# Tuning a minibinder against an ArsR family regulator

The surface this binder covers is largely helical, with nonpolar and aromatic side chains lying among polar and charged ones. It belongs to an ArsR family transcriptional regulator from Ignatzschineria. Every structure and binding outcome here comes from computation, and none has been measured.

Target sequence: MSILQEVTNEDQRFLMLLSLVHMSFEGNDSMIKDALYAYGHRISSSDIKEHLLWLEGMGLVELSKVGPYTKAKLTQKGQDVAEGRERVNGVRRPRAGEL

Starting binder, 88 residues: SNPNAIIEVETETGIKVILDRDGKVTIETDGNMKAVIFAILSALKGSKNPAKQEAYKQLQEILKGDYTQEELEEKIIEALKELHKALQ

Structure prediction before any mutation:
């Protein structure tokens, strides 16, 4: 995996956590895709699902199925990472003005 | 930045939202109104202004609703006009 792909992955993962903050700490993959589009990323559904599994593996979200959608709920750790109170390798830090 | 704007956001994906101080709302998008809401939420997040905080909460509630794209656009415009009124 290239350094650029690692930076892109870290950016997308942070923005996915941020989108969940904006959705009152839970949302589905379709809405996360819409949020990333607003944040400048045209990301595939498969990439979103890969990131959600990665975030679940790191204890940042809890995943469930709701009909055709994957629902993600921020854990306390996930909220702390999204809001800059905690760091996890593989997720970029919030920038000024994002919180 | 435009000093005659209450909200001005433009994304790399071609979303543009302007609420000017006269209350005029401009929305440019490819029709994805949920993405428009996310862009506005990012512009409002963290504000200490009570009217902007209320607009943020109102738009979060709109995201939770089961609305058509036309209904979302109407609700976005209504929320932005309410924000304008509250800042007068």
């Amino acid at each position: 995996m290239s350094i650029l792909q690692e930076v892109t992955n870290e950016d997308q993962r942070f923005l996915m956590l941020l989108s969940l903050v904006h959705m009152s700490f839970e949302g589905n993959d379709s809405m996360i895709k819409d949020a990333l589009y607003a944040y400048g990323h045209r990301i595939s559904s498969s990439d979103i699902k890969e990131h959600l599994l990665w975030l679940e593996g790191m204890g940042l979200v809890e995943l469930s199925k709701v009909g055709p959608y994957t629902k993600a709920k921020l854990t306390q750790k996930g909220q702390d990472v999204a809001e800059g109170r905690e760091r996890v390798n593989g997720v970029r830090r919030p920038r000024a003005g994002e919180l | 930045s435009n000093p005659n704007a209450i909200i001005e956001v433009e994304t790399e994906t071609g979303i543009k939202v302007i609420l000017d101080r006269d209350g005029k709302v401009t929305i440019e998008t490819d029709g994805n109104m949920k993405a428009v809401i996310f862009a506005i939420l990012s512009a409002l997040k963290g504000s200490k202004n009570p009217a902007k905080q209320e607009a943020y909460k109102q738009l979060q509630e709109i995201l939770k609703g089961d609305y058509t794209q036309e209904e979302l656009e109407e609700k976005i415009i209504e929320a932005l006009k309410e924000l304008h009124k509250a800042l007068q």

Each variant is compared with the parent sequence, meaning the best design up to that point.

## 1. K34R

Would K34R, in the binder's first helix, tighten or loosen the grip on the target?

Result: It is predicted to tighten it. Lys34 only rests against the target's Asp34. Arg34 keeps that contact, adds a salt bridge to it, hydrogen-bonds to the target's Ser30 and packs against its Met31. Arginine's broad, charged tip can serve several partners at once, which probably outweighs the binder's Phe38 losing touch with Asp34. K34R joins the parent sequence.

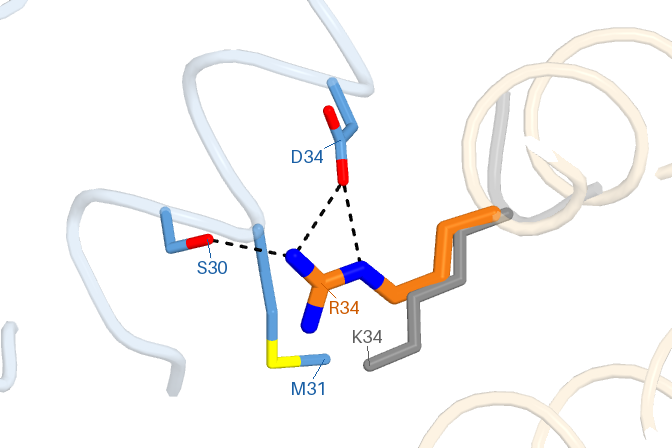
K34R beside the target's Ser30, Met31 and Asp34, with the old side chain gray, the new one orange and target residues blue. Throughout, dashed lines are the polar contacts of just the one model drawn; a bond that most other predictions lack is treated as absent in the text.

## 2. K45F and Y56H

Would K45F and Y56H together hurt how this binder sticks?

Result: Yes, they are predicted to hurt badly. In a binder loop, Lys45 lies against the target's His22 and Leu99, whereas Phe45 meets Val21 and His22. In the second helix, Tyr56 packs on His22 and hydrogen-bonds to it, but the shorter His56 hardly reaches it. That lost bond is a plausible cause, though this variant cannot separate the two substitutions.

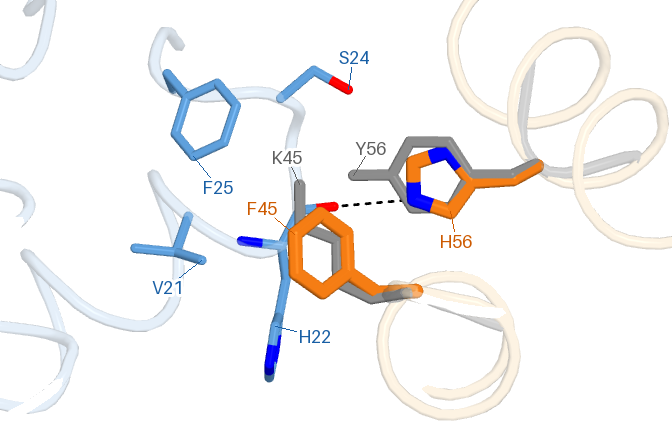
K45F and Y56H near the target's Val21, His22, Ser24 and Phe25, with the old binder laid onto the new pose.

## 3. I15M

Does the I15M variant bind less or more avidly than the parent sequence?

Result: Less avidly, by prediction. From the binder's second strand, Ile15 touches the target's Tyr37 and Ala38, while Met15 keeps only Ala38. Small packing gains by the binder's Ala35 and Phe38 do not compensate. Branched isoleucine, which suits strands, may fill this spot better than flexible methionine.

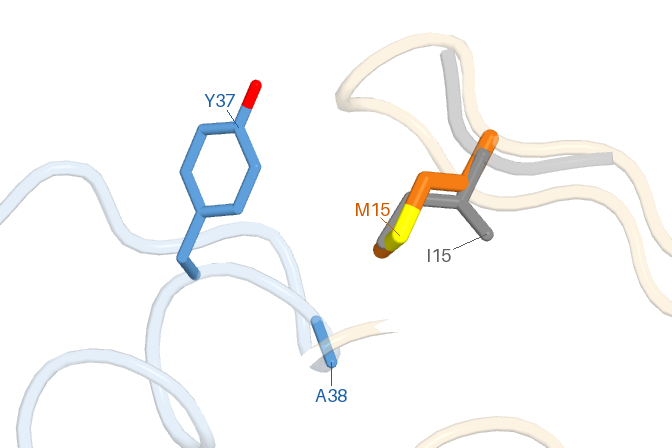
I15M beside the target's Tyr37 and Ala38.

## 4. F38N

Assume F38N is introduced. Is binding predicted to drop?

Result: Yes, steeply. Phe38, in the binder's first helix, sits among the target's His22, Met23 and Ala35. With asparagine there, the complex cannot be modelled with confidence. A small polar amide is probably a poor replacement for a ring fitted to this largely nonpolar patch.

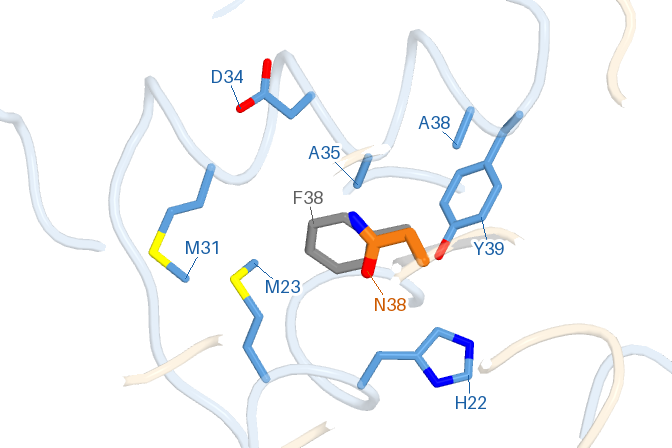
F38N near the target's His22, Met23 and Ala35, with the variant laid onto the earlier design's pose.

## 5. G31M

How does G31M compare with the parent sequence?

Result: It probably underperforms. Gly31, in a binder loop, just grazes the target's Tyr37, and methionine finds no lasting partner. Meanwhile the binder's Asp30 loses its hydrogen bond to Tyr37, and its Thr13 loses contact with the target's Arg42. The loop may need glycine's backbone freedom to position its neighbors.

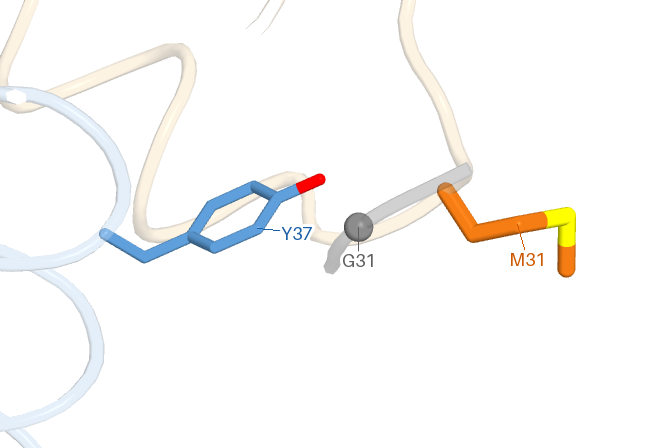
G31M beside the target's Tyr37.

## 6. F38Y and Q60K

Are F38Y and Q60K a good or a bad idea for binding?

Result: A bad idea; predicted binding falls sharply, and no reliable pose emerges. Tyrosine adds a hydroxyl to the binder ring that nestles against the target's His22, Met23 and Ala35. Lysine replaces Gln60 of the second helix, which hydrogen-bonds to the backbone of His22. Either change, or both, could be responsible.

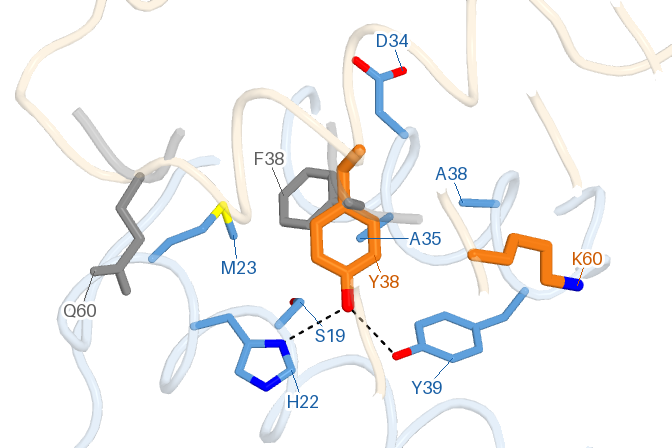
F38Y and Q60K with target residues including His22, Met23 and Ala35.

## 7. G31L

Would G31L strengthen or weaken the hold on the target?

Result: It is predicted to weaken it greatly. Where the binder's glycine skims the target's Tyr37, leucine leaves the binding mode uncertain. Together with G31M, this suggests that the loop has little tolerance for a bulky side chain.

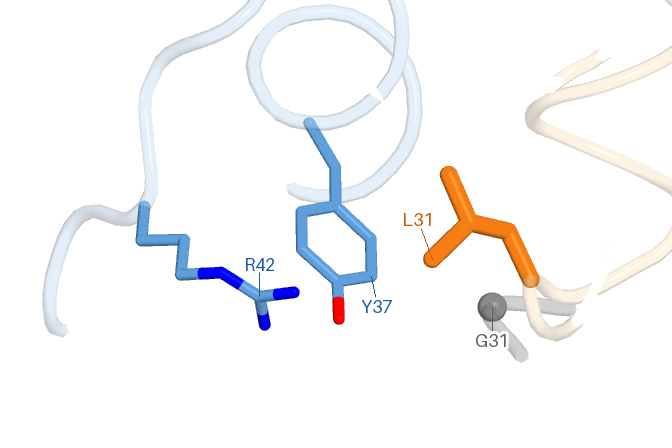
G31L near the target's Tyr37 and Arg42.

## 8. F38L

Would F38L harm binding?

Result: Yes, the predicted harm is large, and the binder finds no convincing placement. Leucine is nonpolar too, so greasiness alone seems insufficient. It probably cannot span the target's His22, Met23 and Ala35 as the flat ring does.

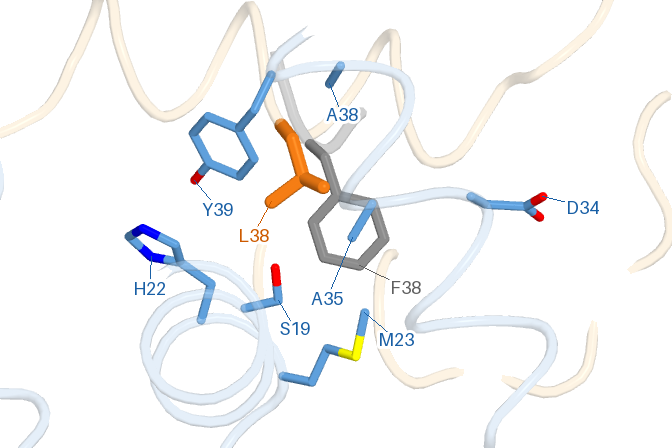
F38L with target residues including His22, Met23 and Ala35.

## 9. F38W

Is the F38W variant a more or a less avid binder than the parent sequence?

Result: Far less avid, the prediction says, again without a dependable pose. Tryptophan is aromatic, but its double ring may be too large for the space by the target's His22, Met23 and Ala35. The site appears to select for shape as well as chemistry.

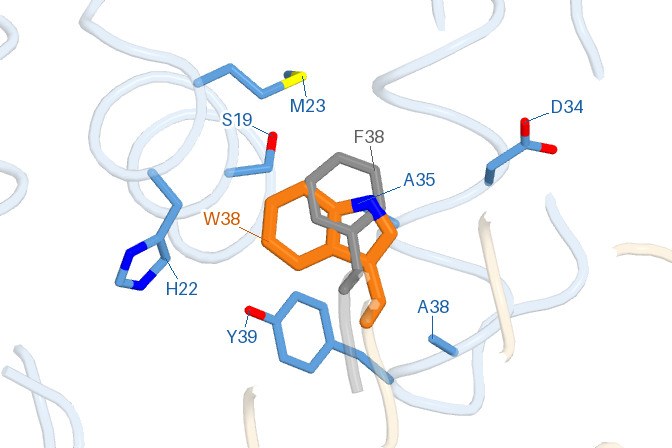
F38W with target residues including His22, Met23 and Ala35.

## 10. R34E

Suppose R34E is made. Is binding expected to fall?

Result: Yes, a long way, and the modelled complex becomes unreliable. The binder's Arg34 pairs with the target's Asp34 and also engages Ser30 and Met31. Glutamate would set one negative charge against another, probably turning attraction into repulsion.

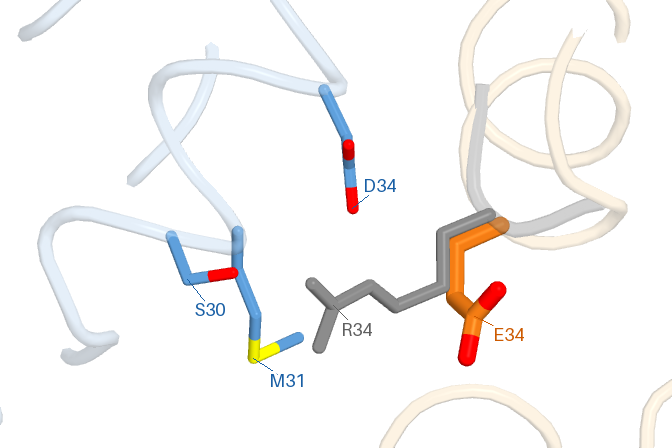
R34E beside the target's Ser30, Met31 and Asp34.

## 11. E12D

How does E12D measure up against the parent sequence?

Result: It probably matches it. Glu12, in a binder loop, only brushes the target's Gly40, and the shorter aspartate makes no consistent contact. The charge is unchanged and there is little to lose. The parent sequence keeps Glu12.

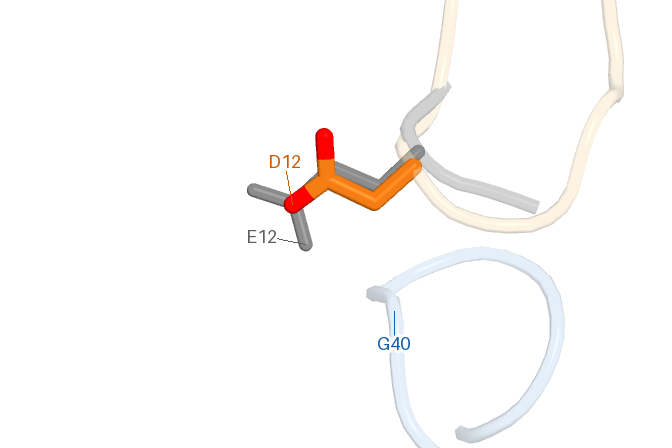
E12D near the target's Gly40.

## 12. I15V and F38V

I15V with F38V: good or bad for binding?

Result: Bad, with a large predicted drop and no trustworthy pose. Both binder side chains shrink, Ile15 over the target's Tyr37 and Ala38, and Phe38 against His22, Met23 and Ala35. The earlier variants make losing Phe38 a likely cause, but the effect of I15V alone is unknown.

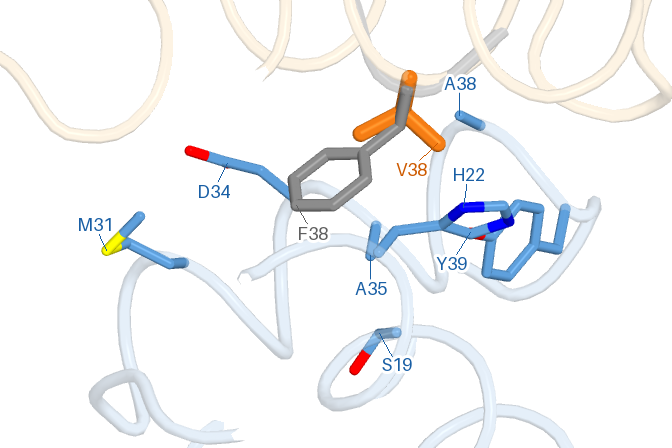
F38V near the target's His22, Ala35 and neighbors, with the variant laid onto the earlier design's pose.

## 13. L41V

Would L41V tighten or loosen the grip?

Result: It is predicted to loosen it considerably. Both leucine and valine touch the target's His22 from the binder's first helix, so the local contact does not explain the loss. Elsewhere, the binder's Thr13 and Leu63 part from the target's Arg42 and Met31, respectively. Valine is shorter and less suited to helices, and may shift how the binder sits.

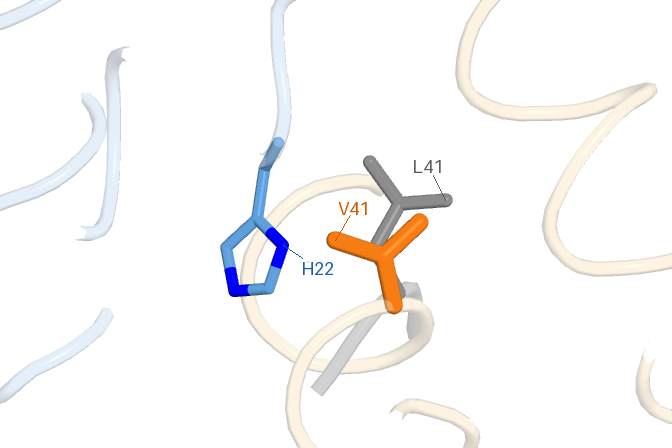
L41V beside the target's His22.

## 14. Y56H

Would Y56H on its own hurt binding?

Result: Yes, severely, by prediction, leaving the binder's position in doubt. Histidine probably lacks the reach that lets Tyr56 both pack against and hydrogen-bond to the target's His22. This substitution could therefore account for the drop in variant 2, leaving the effect of K45F unresolved.

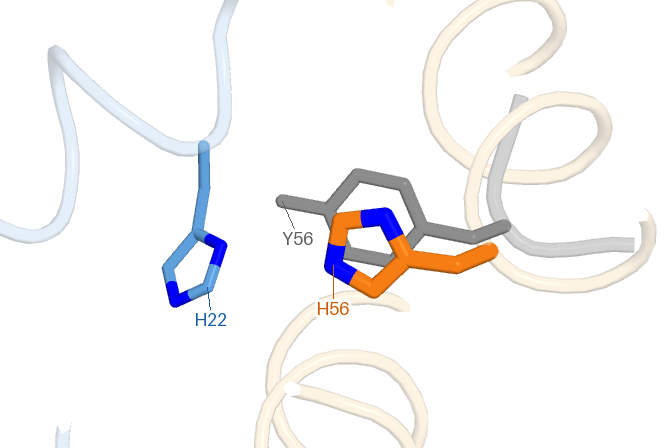
Y56H beside the target's His22.

## 15. T13I and S42Y

Does a variant with T13I and S42Y bind less or more avidly?

Result: Much more avidly, according to the prediction. In the binder's first helix, Ser42 scarcely meets the target's His22 and Tyr39. Tyr42 packs against the target's Leu18, Tyr39 and Glu98, and hydrogen-bonds to Glu98.

In a binder loop, Thr13 makes backbone-mediated hydrogen bonds with the target's Tyr37 and touches Tyr37, Gly40 and Arg42. Ile13 trades these for packing on Tyr37 and Ala38. The binder's Ala35 also gains those two partners and its Phe38 regains the target's Asp34, while Ile15 lets go of Tyr37.

Broader nonpolar contact probably helps, but the credit cannot be divided. Both substitutions enter the parent sequence.

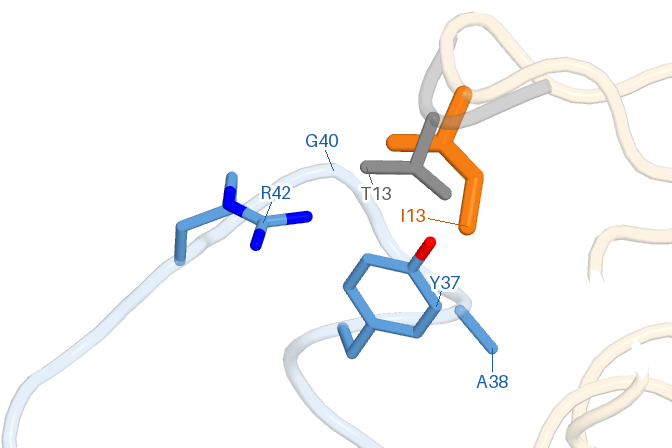
T13I beside the target's Tyr37, Ala38, Gly40 and Arg42.

## 16. K45Y

Assume K45Y is introduced. Is binding predicted to drop?

Result: No, it is predicted to rise. In the current parent sequence, Lys45 touches only the target's His22. Tyr45 lies against Val21, His22 and Leu99 and hydrogen-bonds to the target's Glu83. A ring tipped with a hydroxyl seems well matched to a nonpolar patch with an acidic rim. K45Y is carried forward.

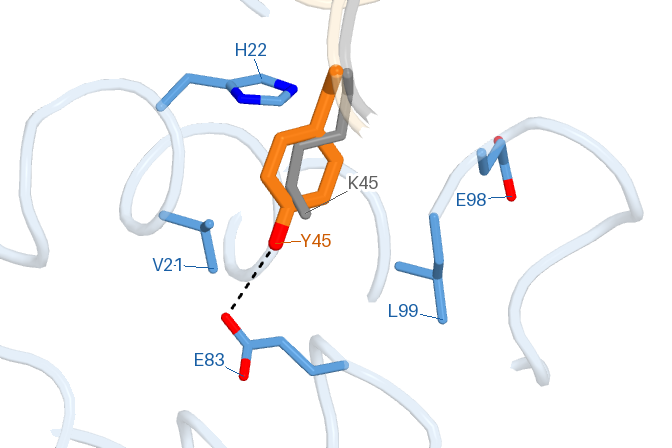
K45Y among the target's Val21, His22, Glu83, Glu98 and Leu99.

## 17. L63P

How does L63P fare against the parent sequence?

Result: It probably underperforms. Leu63 packs on the target's Met31, which proline hardly touches. Proline also tends to distort helices, and contacts shift around the interface. The binder's Lys64 loses a hydrogen bond to the target's Ser24, and its Phe38 and Ala35 slip off His22 and Tyr37, respectively. New hydrogen bonds from the binder's Arg34 and Gln60 to the target backbone do not make up the difference, so Leu63 stays.

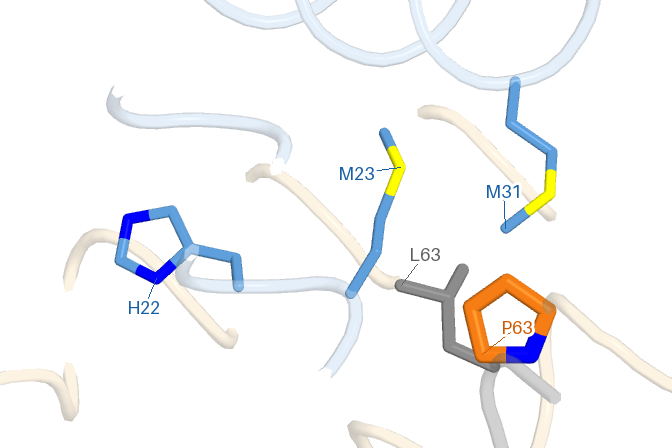
L63P near the target's His22, Met23 and Met31.

## The final design

The best design is variant 16, carrying T13I, K34R, S42Y and K45Y. It is predicted to bind far better than the starting binder, with a confidently modelled interface.

Final sequence: SNPNAIIEVETEIGIKVILDRDGKVTIETDGNMRAVIFAILYALYGSKNPAKQEAYKQLQEILKGDYTQEELEEKIIEALKELHKALQ

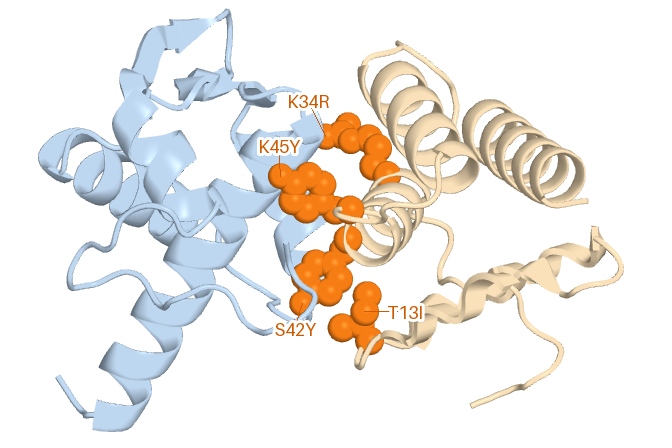
The final complex, with the target pale blue, the binder pale orange and side chains that differ from the start as orange spheres.

## What this target wants

The predictions favor phenylalanine at binder position 38, fitted among the target's His22, Met23, Met31, Asp34, Ala35 and Tyr39. Around the target's His22, they favor the full reach of the binder's Leu41 and Tyr56, with Gln60 bonding to its backbone. Opposite the target's Asp34, they favor arginine at position 34.

Toward the edges, the favored design uses Tyr42 and Tyr45 to cover nonpolar surface while hydrogen-bonding to the target's Glu98 and Glu83. Its Ile13 and Ile15 cover the target's Ala38, and Leu63 covers Met31. Ile13 and Tyr42 are supported only as a pair.

The predictions argue against replacing the binder's Phe38, shortening Leu41 or Tyr56, or placing a negative charge at position 34. They also disfavor bulk at Gly31, methionine at 15 and proline at 63.